# Designing a minibinder against a Eubacteriales helix-turn-helix protein

The binder covers a patch of helices and a connecting loop on its target, a helix-turn-helix protein from Eubacteriales. This surface mixes aromatic rings and alanines with serines and lysines, and the 92-residue binder meets it with its second and fourth helices.

Target sequence: MRAAYERFKCLLDEQHVSAYKVAKDTGLTSTLFSEWKKGKSSPKVDKLLILSNYFNVPLEYFIAPAEKSIS

Starting binder: NIFKEYFKNMSFSEVADFVFMAIDVLFTKEKDISRKEKVEILKELLEILVEKPDAKIKDLKELLDMFDIDLDDEDAKELKKVVEKKIKELEQ

A model of the two together, with the target as the first chain:
Amino acid sequence: MRAAYERFKCLLDEQHVSAYKVAKDTGLTSTLFSEWKKGKSSPKVDKLLILSNYFNVPLEYFIAPAEKSIS
Amino acid sequence: NIFKEYFKNMSFSEVADFVFMAIDVLFTKEKDISRKEKVEILKELLEILVEKPDAKIKDLKELLDMFDIDLDDEDAKELKKVVEKKIKELEQ
């Protein structure tokens, strides 16, 4: 849950793309990302699949537990 | 403001794209400019962006959401002031 959001942020940094551009390119709403950051809601698997395809990473990148966590 | 001349023929969407590219460059690649100066550069760009004739309230509110994600809270707060001021003007 928090690990999934932090992994999303890592992808933004690694691929040099803003959340603004991701929303524009995928059609996902700014509200989805805002509520995700705030912990009010999390993207469901269909939204995570869109993000995994966008970043070219497997879906498990967002779902798997963050054993090493963000340090 | 030299940014104003450079962007005068660009649409709101094109300038917004440049603003978010500038955020990425300034906060991941640029090391010789202080955080305060980076914020000031972005504020100047935002002042141009919000004054584009095709700026709509919906688009300005989207910027507020994206700043919360793409910037630290303190920096986002400063940039949001520019956008919020324009939103209030348009709502009157």

All structures and outcomes here are computed rather than measured. Each step makes two changes to the current lead, the best binder so far, so neither is tested alone.

## Phenylalanine 20 to valine, leucine 71 to asparagine

How does the starting binder fare with Val20 and Asn71?

The pair is predicted to be deleterious. Phe20, in binder helix 2, rests against target Ser18 and Tyr20, while the binder's loop residue Leu71 has no lasting partner. The variant cannot be placed reliably, perhaps because valine is too short to replace the ring.

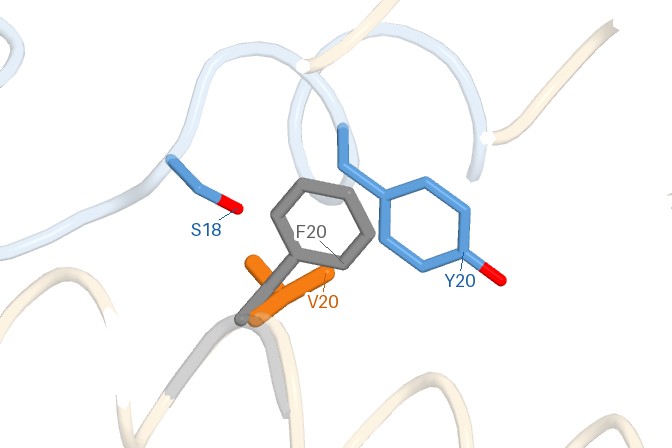
Phenylalanine 20 (gray) to valine (orange), overlaid on the earlier pose, with target Ser18 and Tyr20 (blue). Each close-up shows one of several predicted models, with close polar atoms joined by dashes; the description keeps to bonds found in a majority of the models.

## Glutamate 62 to glutamine, methionine 66 to threonine

What do Gln62 and Thr66 do in binder helix 4?

They are predicted to be neutral. Both old side chains touch target Ser30, and Met66 also covers target Ala19 and Tyr20. Glutamine only grazes the serine and threonine keeps just the tyrosine, but a new hydrogen bond from binder Asp65 to target Thr31 may compensate.

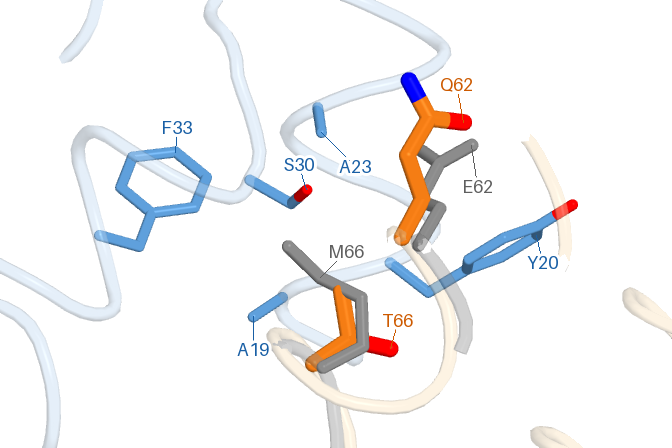
Methionine 66 to threonine and glutamate 62 to glutamine, with target Tyr20 and Ser30.

## Serine 13 to tryptophan, aspartate 70 to tyrosine

What happens when two small polar binder residues become Trp13 and Tyr70?

The modelled interface deteriorates. In the current lead, Ser13 hydrogen-bonds to target Lys24, and Asp70 to the backbone of target Ala19 and Tyr20. Bulky rings probably cannot reproduce these bonds, and no dependable pose emerges.

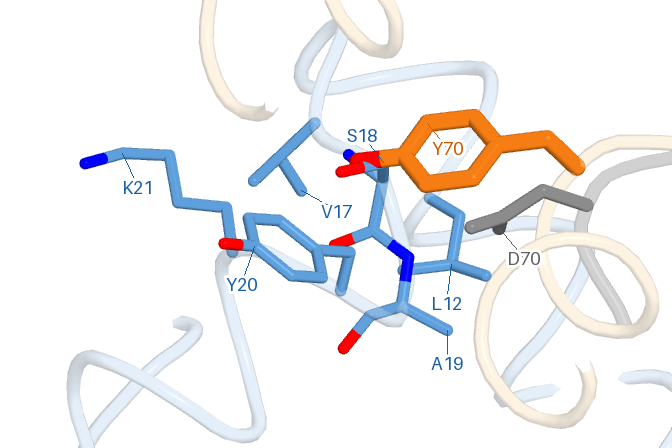
Aspartate 70 to tyrosine, overlaid on the earlier pose, with target Ser18, Ala19 and Tyr20.

## Alanine 16 to methionine, phenylalanine 20 to tyrosine

How does binder helix 2 take methionine at 16 and tyrosine at 20?

The score is essentially unchanged. Methionine packs against target Tyr20, which alanine only brushes, and the new tyrosine keeps phenylalanine's partners. Binder Asp65 shifts its hydrogen bond from target Ser30 to Ser34, while binder Ser13 loses its own, so gains and losses may cancel.

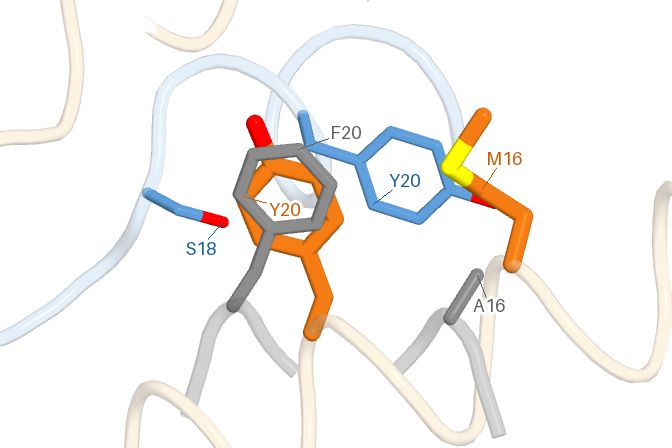
Alanine 16 to methionine and phenylalanine 20 to tyrosine, with target Ser18 and Tyr20.

## Lysine 29 to arginine, aspartate 70 to asparagine

What follows from giving the binder Arg29 and Asn70?

This step is predicted to impair binding, and the pose becomes uncertain. Binder Lys29 hardly reaches target His16, so suspicion falls on position 70. Asparagine preserves the size but removes the charge that makes aspartate a strong acceptor for backbone NH groups.

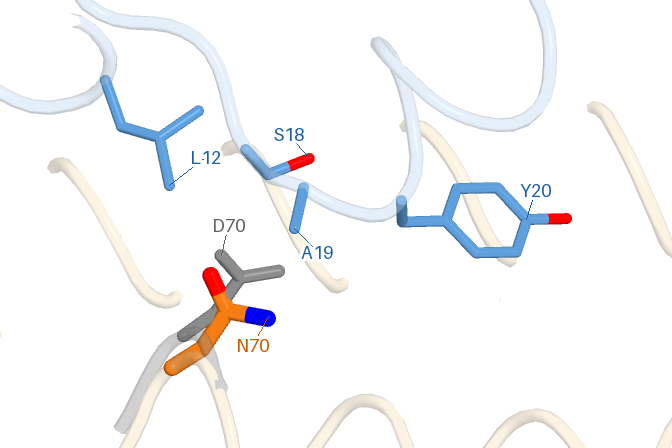
Aspartate 70 to asparagine, with target Ser18, Ala19 and Tyr20.

## Methionine 66 to phenylalanine, aspartate 70 to glutamate

How does a binder with Phe66 and Glu70 compare?

It is about level by the score. Phenylalanine adds target Ala23 to methionine's contacts, while glutamate bonds to the backbone of target Ala19 but no longer Tyr20. Extra packing may offset a less well placed carboxylate.

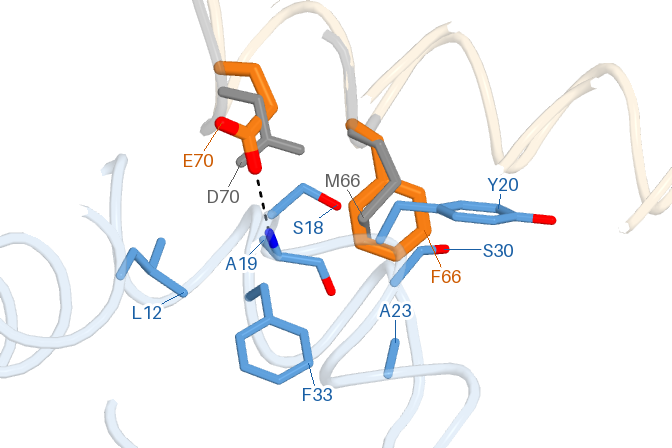
Methionine 66 to phenylalanine and aspartate 70 to glutamate, with target Ala19, Tyr20 and Ala23.

## Aspartate 17 to proline, isoleucine 69 to leucine

What is the effect of Pro17 and Leu69 in the binder's helices?

They are predicted to diminish binding, leaving no trustworthy pose. Binder Asp17 forms a salt bridge with target Lys24, which proline cannot make. Binder Ile69 sits against target Ala19 and Phe33, where leucine's different branching may also matter.

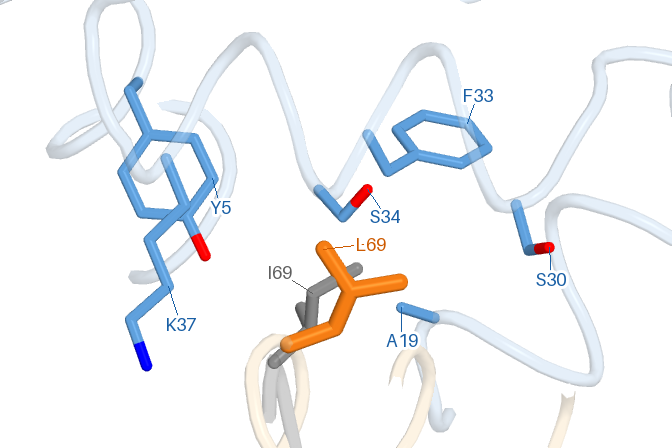
Isoleucine 69 to leucine, with target Ala19 and Phe33.

## Lysine 29 to isoleucine, aspartate 65 to arginine

What comes of altering the binder's charges with Ile29 and Arg65?

The modelled interface improves, and this variant becomes the current lead. Arginine, like aspartate, hydrogen-bonds to target Ser30 and lies against it and Ser34. Isoleucine gives up lysine's faint touch on target His16. These contacts do not explain the gain.

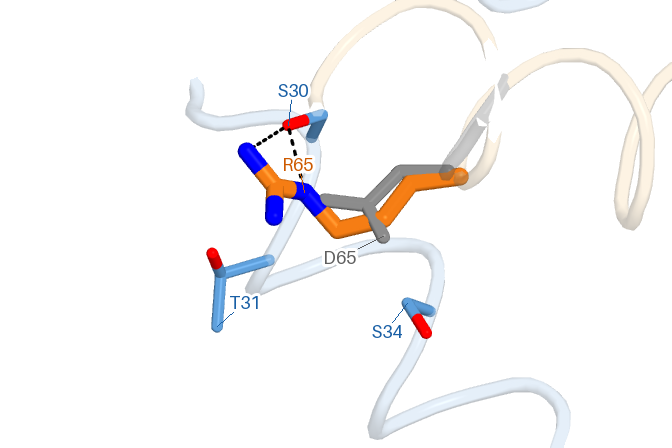
Aspartate 65 to arginine, with target Ser30, Thr31 and Ser34.

## Alanine 16 to isoleucine, phenylalanine 20 to tyrosine

How does the current lead respond to isoleucine at 16 and tyrosine at 20?

The pair is predicted to be strongly deleterious. Both positions face target Tyr20, so a branched side chain beside an enlarged ring might crowd it. Without a reliable pose this is tentative, especially as the same tyrosine is tolerated beside methionine in the starting binder.

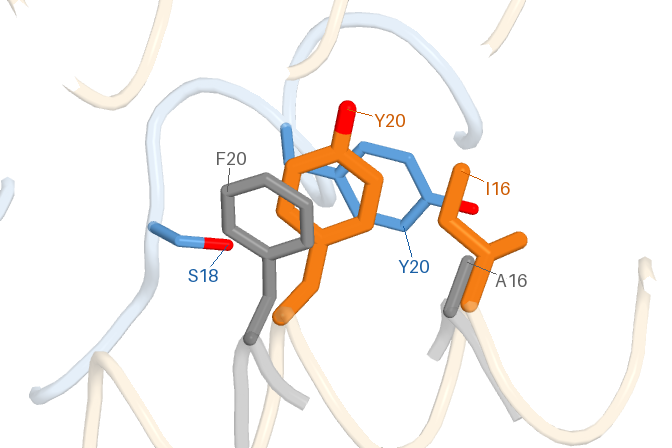
Alanine 16 to isoleucine and phenylalanine 20 to tyrosine, overlaid on the earlier pose, with target Ser18 and Tyr20.

## Arginine 65 to alanine, aspartate 70 to asparagine

What if binder helix 4 carries uncharged Ala65 and Asn70?

The modelled interface deteriorates sharply, with no clear placement. Alanine cannot keep arginine's hydrogen bond to target Ser30, and asparagine probably holds the target backbone less well, so two polar attachments may weaken together.

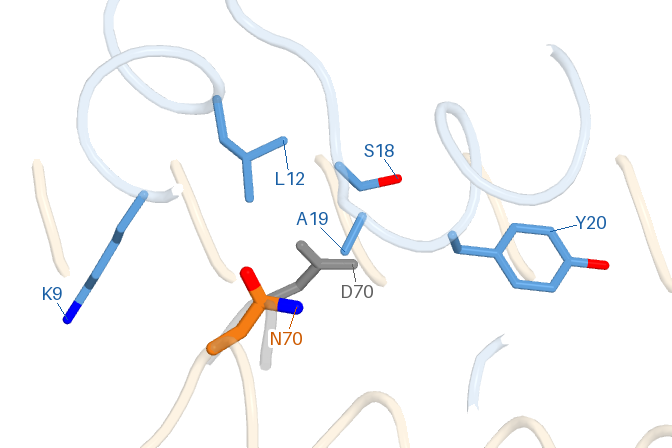
Aspartate 70 to asparagine, with target Lys9, Ser18, Ala19 and Tyr20.

## Glutamate 62 to tyrosine, aspartate 70 to tyrosine

Where do Tyr62 and Tyr70 leave the binder?

It is far inferior by the score, and its pose is unresolved. Binder Glu62 only skims target Ser30 in the current lead, making the loss of aspartate's bonds to the target backbone the likelier cause.

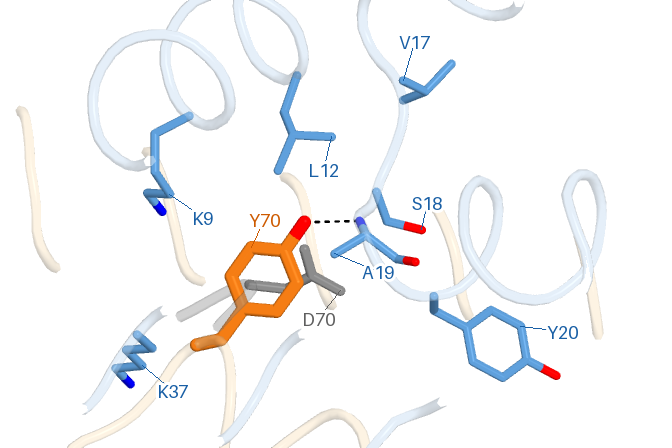
Aspartate 70 to tyrosine, with target Ser18, Ala19 and Tyr20.

## Aspartate 24 to asparagine, aspartate 68 to tryptophan

What do Asn24 and Trp68 bring to the binder?

They are predicted to impair binding severely. Binder Asp24 lightly touches target His16 and Val17, and binder Asp68 makes a backbone hydrogen bond to target Lys37. Such a bond could survive substitution, and the variant has no credible pose, so the cause remains unclear.

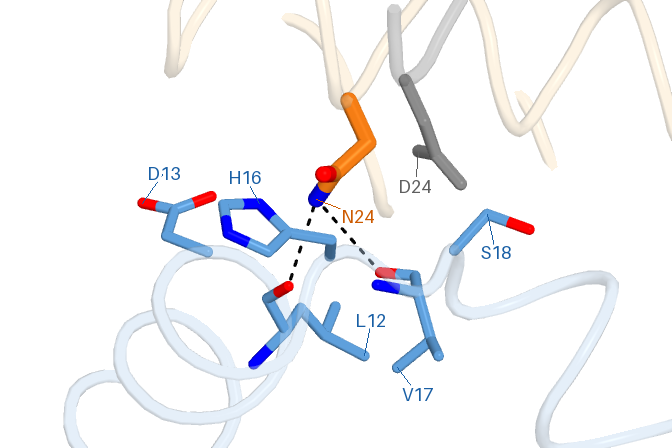
Aspartate 24 to asparagine, with target His16, Val17 and Ser18.

## Methionine 66 to serine, aspartate 70 to glutamate

How does Glu70 fare when the binder also has Ser66?

This combination is predicted to diminish binding greatly, and no firm pose is found. Small, polar serine probably leaves target Ala19 and Tyr20 uncovered where methionine lay. Unlike phenylalanine earlier, it would offer little to offset glutamate's altered reach.

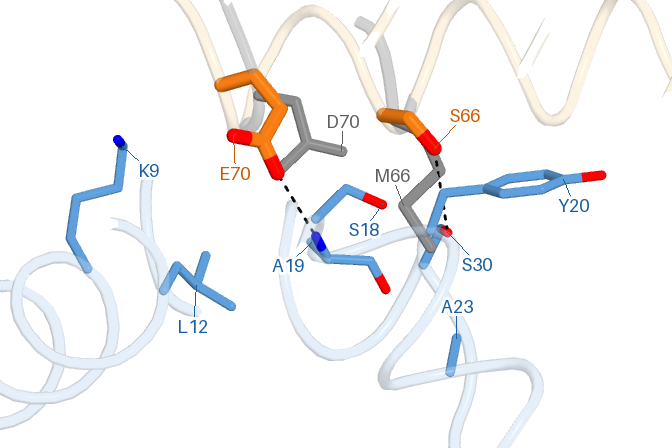
Methionine 66 to serine and aspartate 70 to glutamate, with target Ala19, Tyr20 and Ser30.

## Threonine 28 to glutamine, methionine 66 to tryptophan

What results from enlarging two binder residues to Gln28 and Trp66?

The step is predicted to boost binding, and both changes are carried forward. Tryptophan keeps methionine's partners and adds target Ala23 and Phe33, suggesting that its broad ring fills this hydrophobic patch more completely. Glutamine grazes target Leu12, Asp13, His16 and Val17, where threonine reaches only the histidine.

Elsewhere, binder Asp24 and Ile29 settle against target His16, and binder Glu62 gains a hydrogen bond to target Ser30, although binder Arg65 and Ile69 shed some contacts.

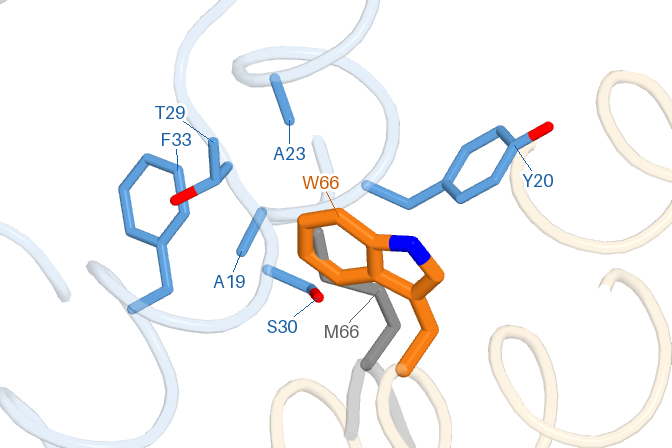
Methionine 66 to tryptophan, with target Ala19, Tyr20, Ala23, Ser30 and Phe33.

## Alanine 16 to isoleucine, aspartate 24 to proline

What happens with Ile16 and Pro24 in binder helix 2?

The pair is predicted to be beneficial and joins the current lead. Isoleucine turns a glancing contact with target Tyr20 into packing, so its earlier poor showing seems to depend on context. Proline stays against target His16 and Val17 but loses aspartate's bond to the backbone of target Ser18.

Binder Phe20 gains a backbone hydrogen bond to that serine and binder Gln28 bonds to target His16, while binder Ser13 releases target Lys24. Proline often strains a helix, but here it may help seat the target's loop.

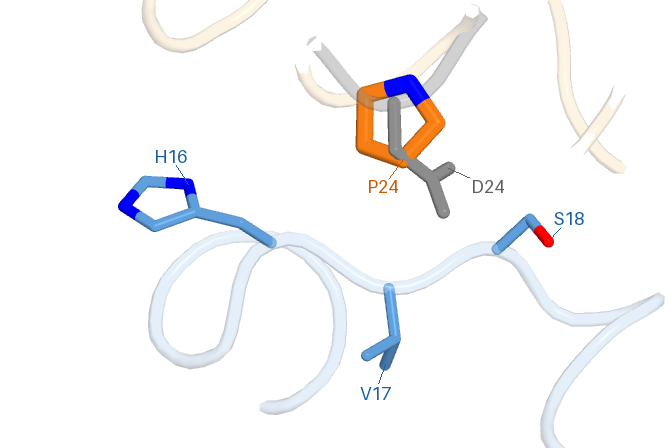
Aspartate 24 to proline, with target His16, Val17 and Ser18.

## Aspartate 68 to glycine, aspartate 70 to valine

How does the binder rank with Gly68 and Val70?

It is inferior by the score. Glycine preserves the backbone bond to target Lys37, but valine only brushes target Ser18, Ala19 and Tyr20. The loss of aspartate's hydrogen bonds plausibly explains the decline, though glycine could also loosen the helix.

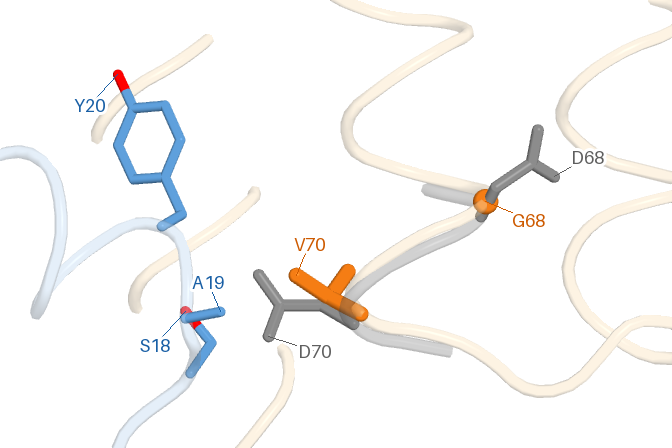
Aspartate 68 to glycine and aspartate 70 to valine, with target Ser18, Ala19 and Tyr20.

## Aspartate 70 to histidine, leucine 71 to phenylalanine

What do adjacent rings, His70 and Phe71, do for the binder?

The modelled interface deteriorates markedly, and the placement becomes doubtful. Binder Leu71 scarcely meets target Lys37, so the more likely problem is that histidine cannot mimic a compact carboxylate against the target backbone.

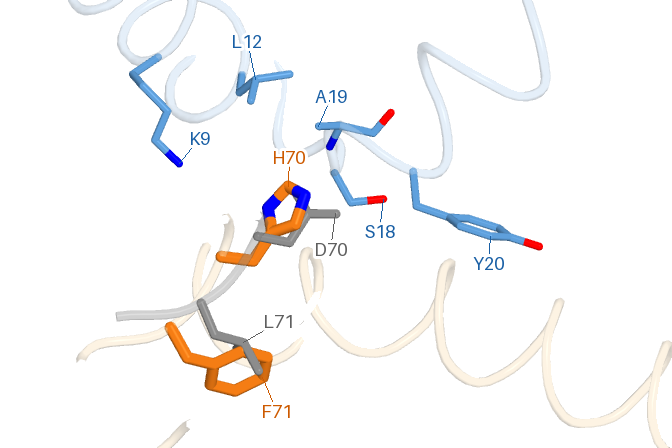
Aspartate 70 to histidine and leucine 71 to phenylalanine, overlaid on the earlier pose, with target Ser18, Ala19 and Tyr20.

## What this target wants from a binder

The best design carries Ile16, Pro24, Gln28, Ile29, Arg65 and Trp66. It is far superior to the start by the score, and its interface is predicted with confidence.

Final binder: NIFKEYFKNMSFSEVIDFVFMAIPVLFQIEKDISRKEKVEILKELLEILVEKPDAKIKDLKELLRWFDIDLDDEDAKELKKVVEKKIKELEQ

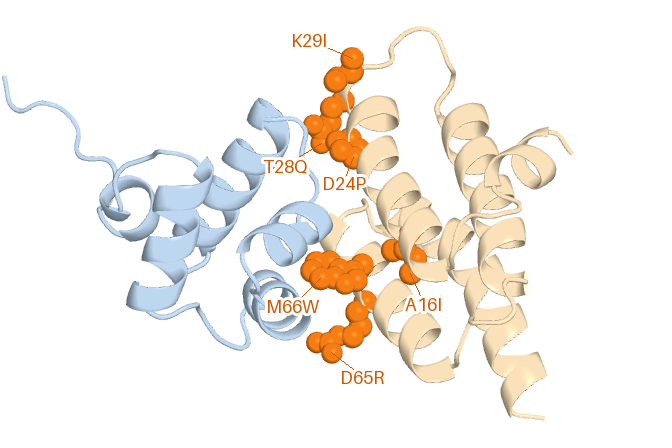
The final complex, with the target pale blue, the binder pale orange and the changed side chains as orange spheres.

On binder helix 4, the predictions favor a large aromatic at 66, covering target Ala19, Tyr20, Ala23 and Phe33, and a short carboxylate at 70, bonded to the backbone of target Ala19 and Tyr20. Binder Ile69 adds hydrophobic packing on target Phe33, while binder Glu62 and Arg65 supply hydrogen bonds to target Ser30 and Thr31, respectively.

On helix 2, they favor hydrophobic side chains at 16 and 20 around target Tyr20, and aspartate at 17 opposite target Lys24. Binder Pro24, Gln28 and Ile29 gather around target His16, with glutamine providing a hydrogen bond.

The predictions argue most consistently against replacing binder Asp70: only glutamate, paired with phenylalanine at 66, holds level. Variants with valine at 20, proline at 17, serine at 66, or isoleucine at 16 together with tyrosine at 20 are also disfavored, as is asparagine at 24 with tryptophan at 68. Because every change has a partner, these preferences for single positions remain inferences.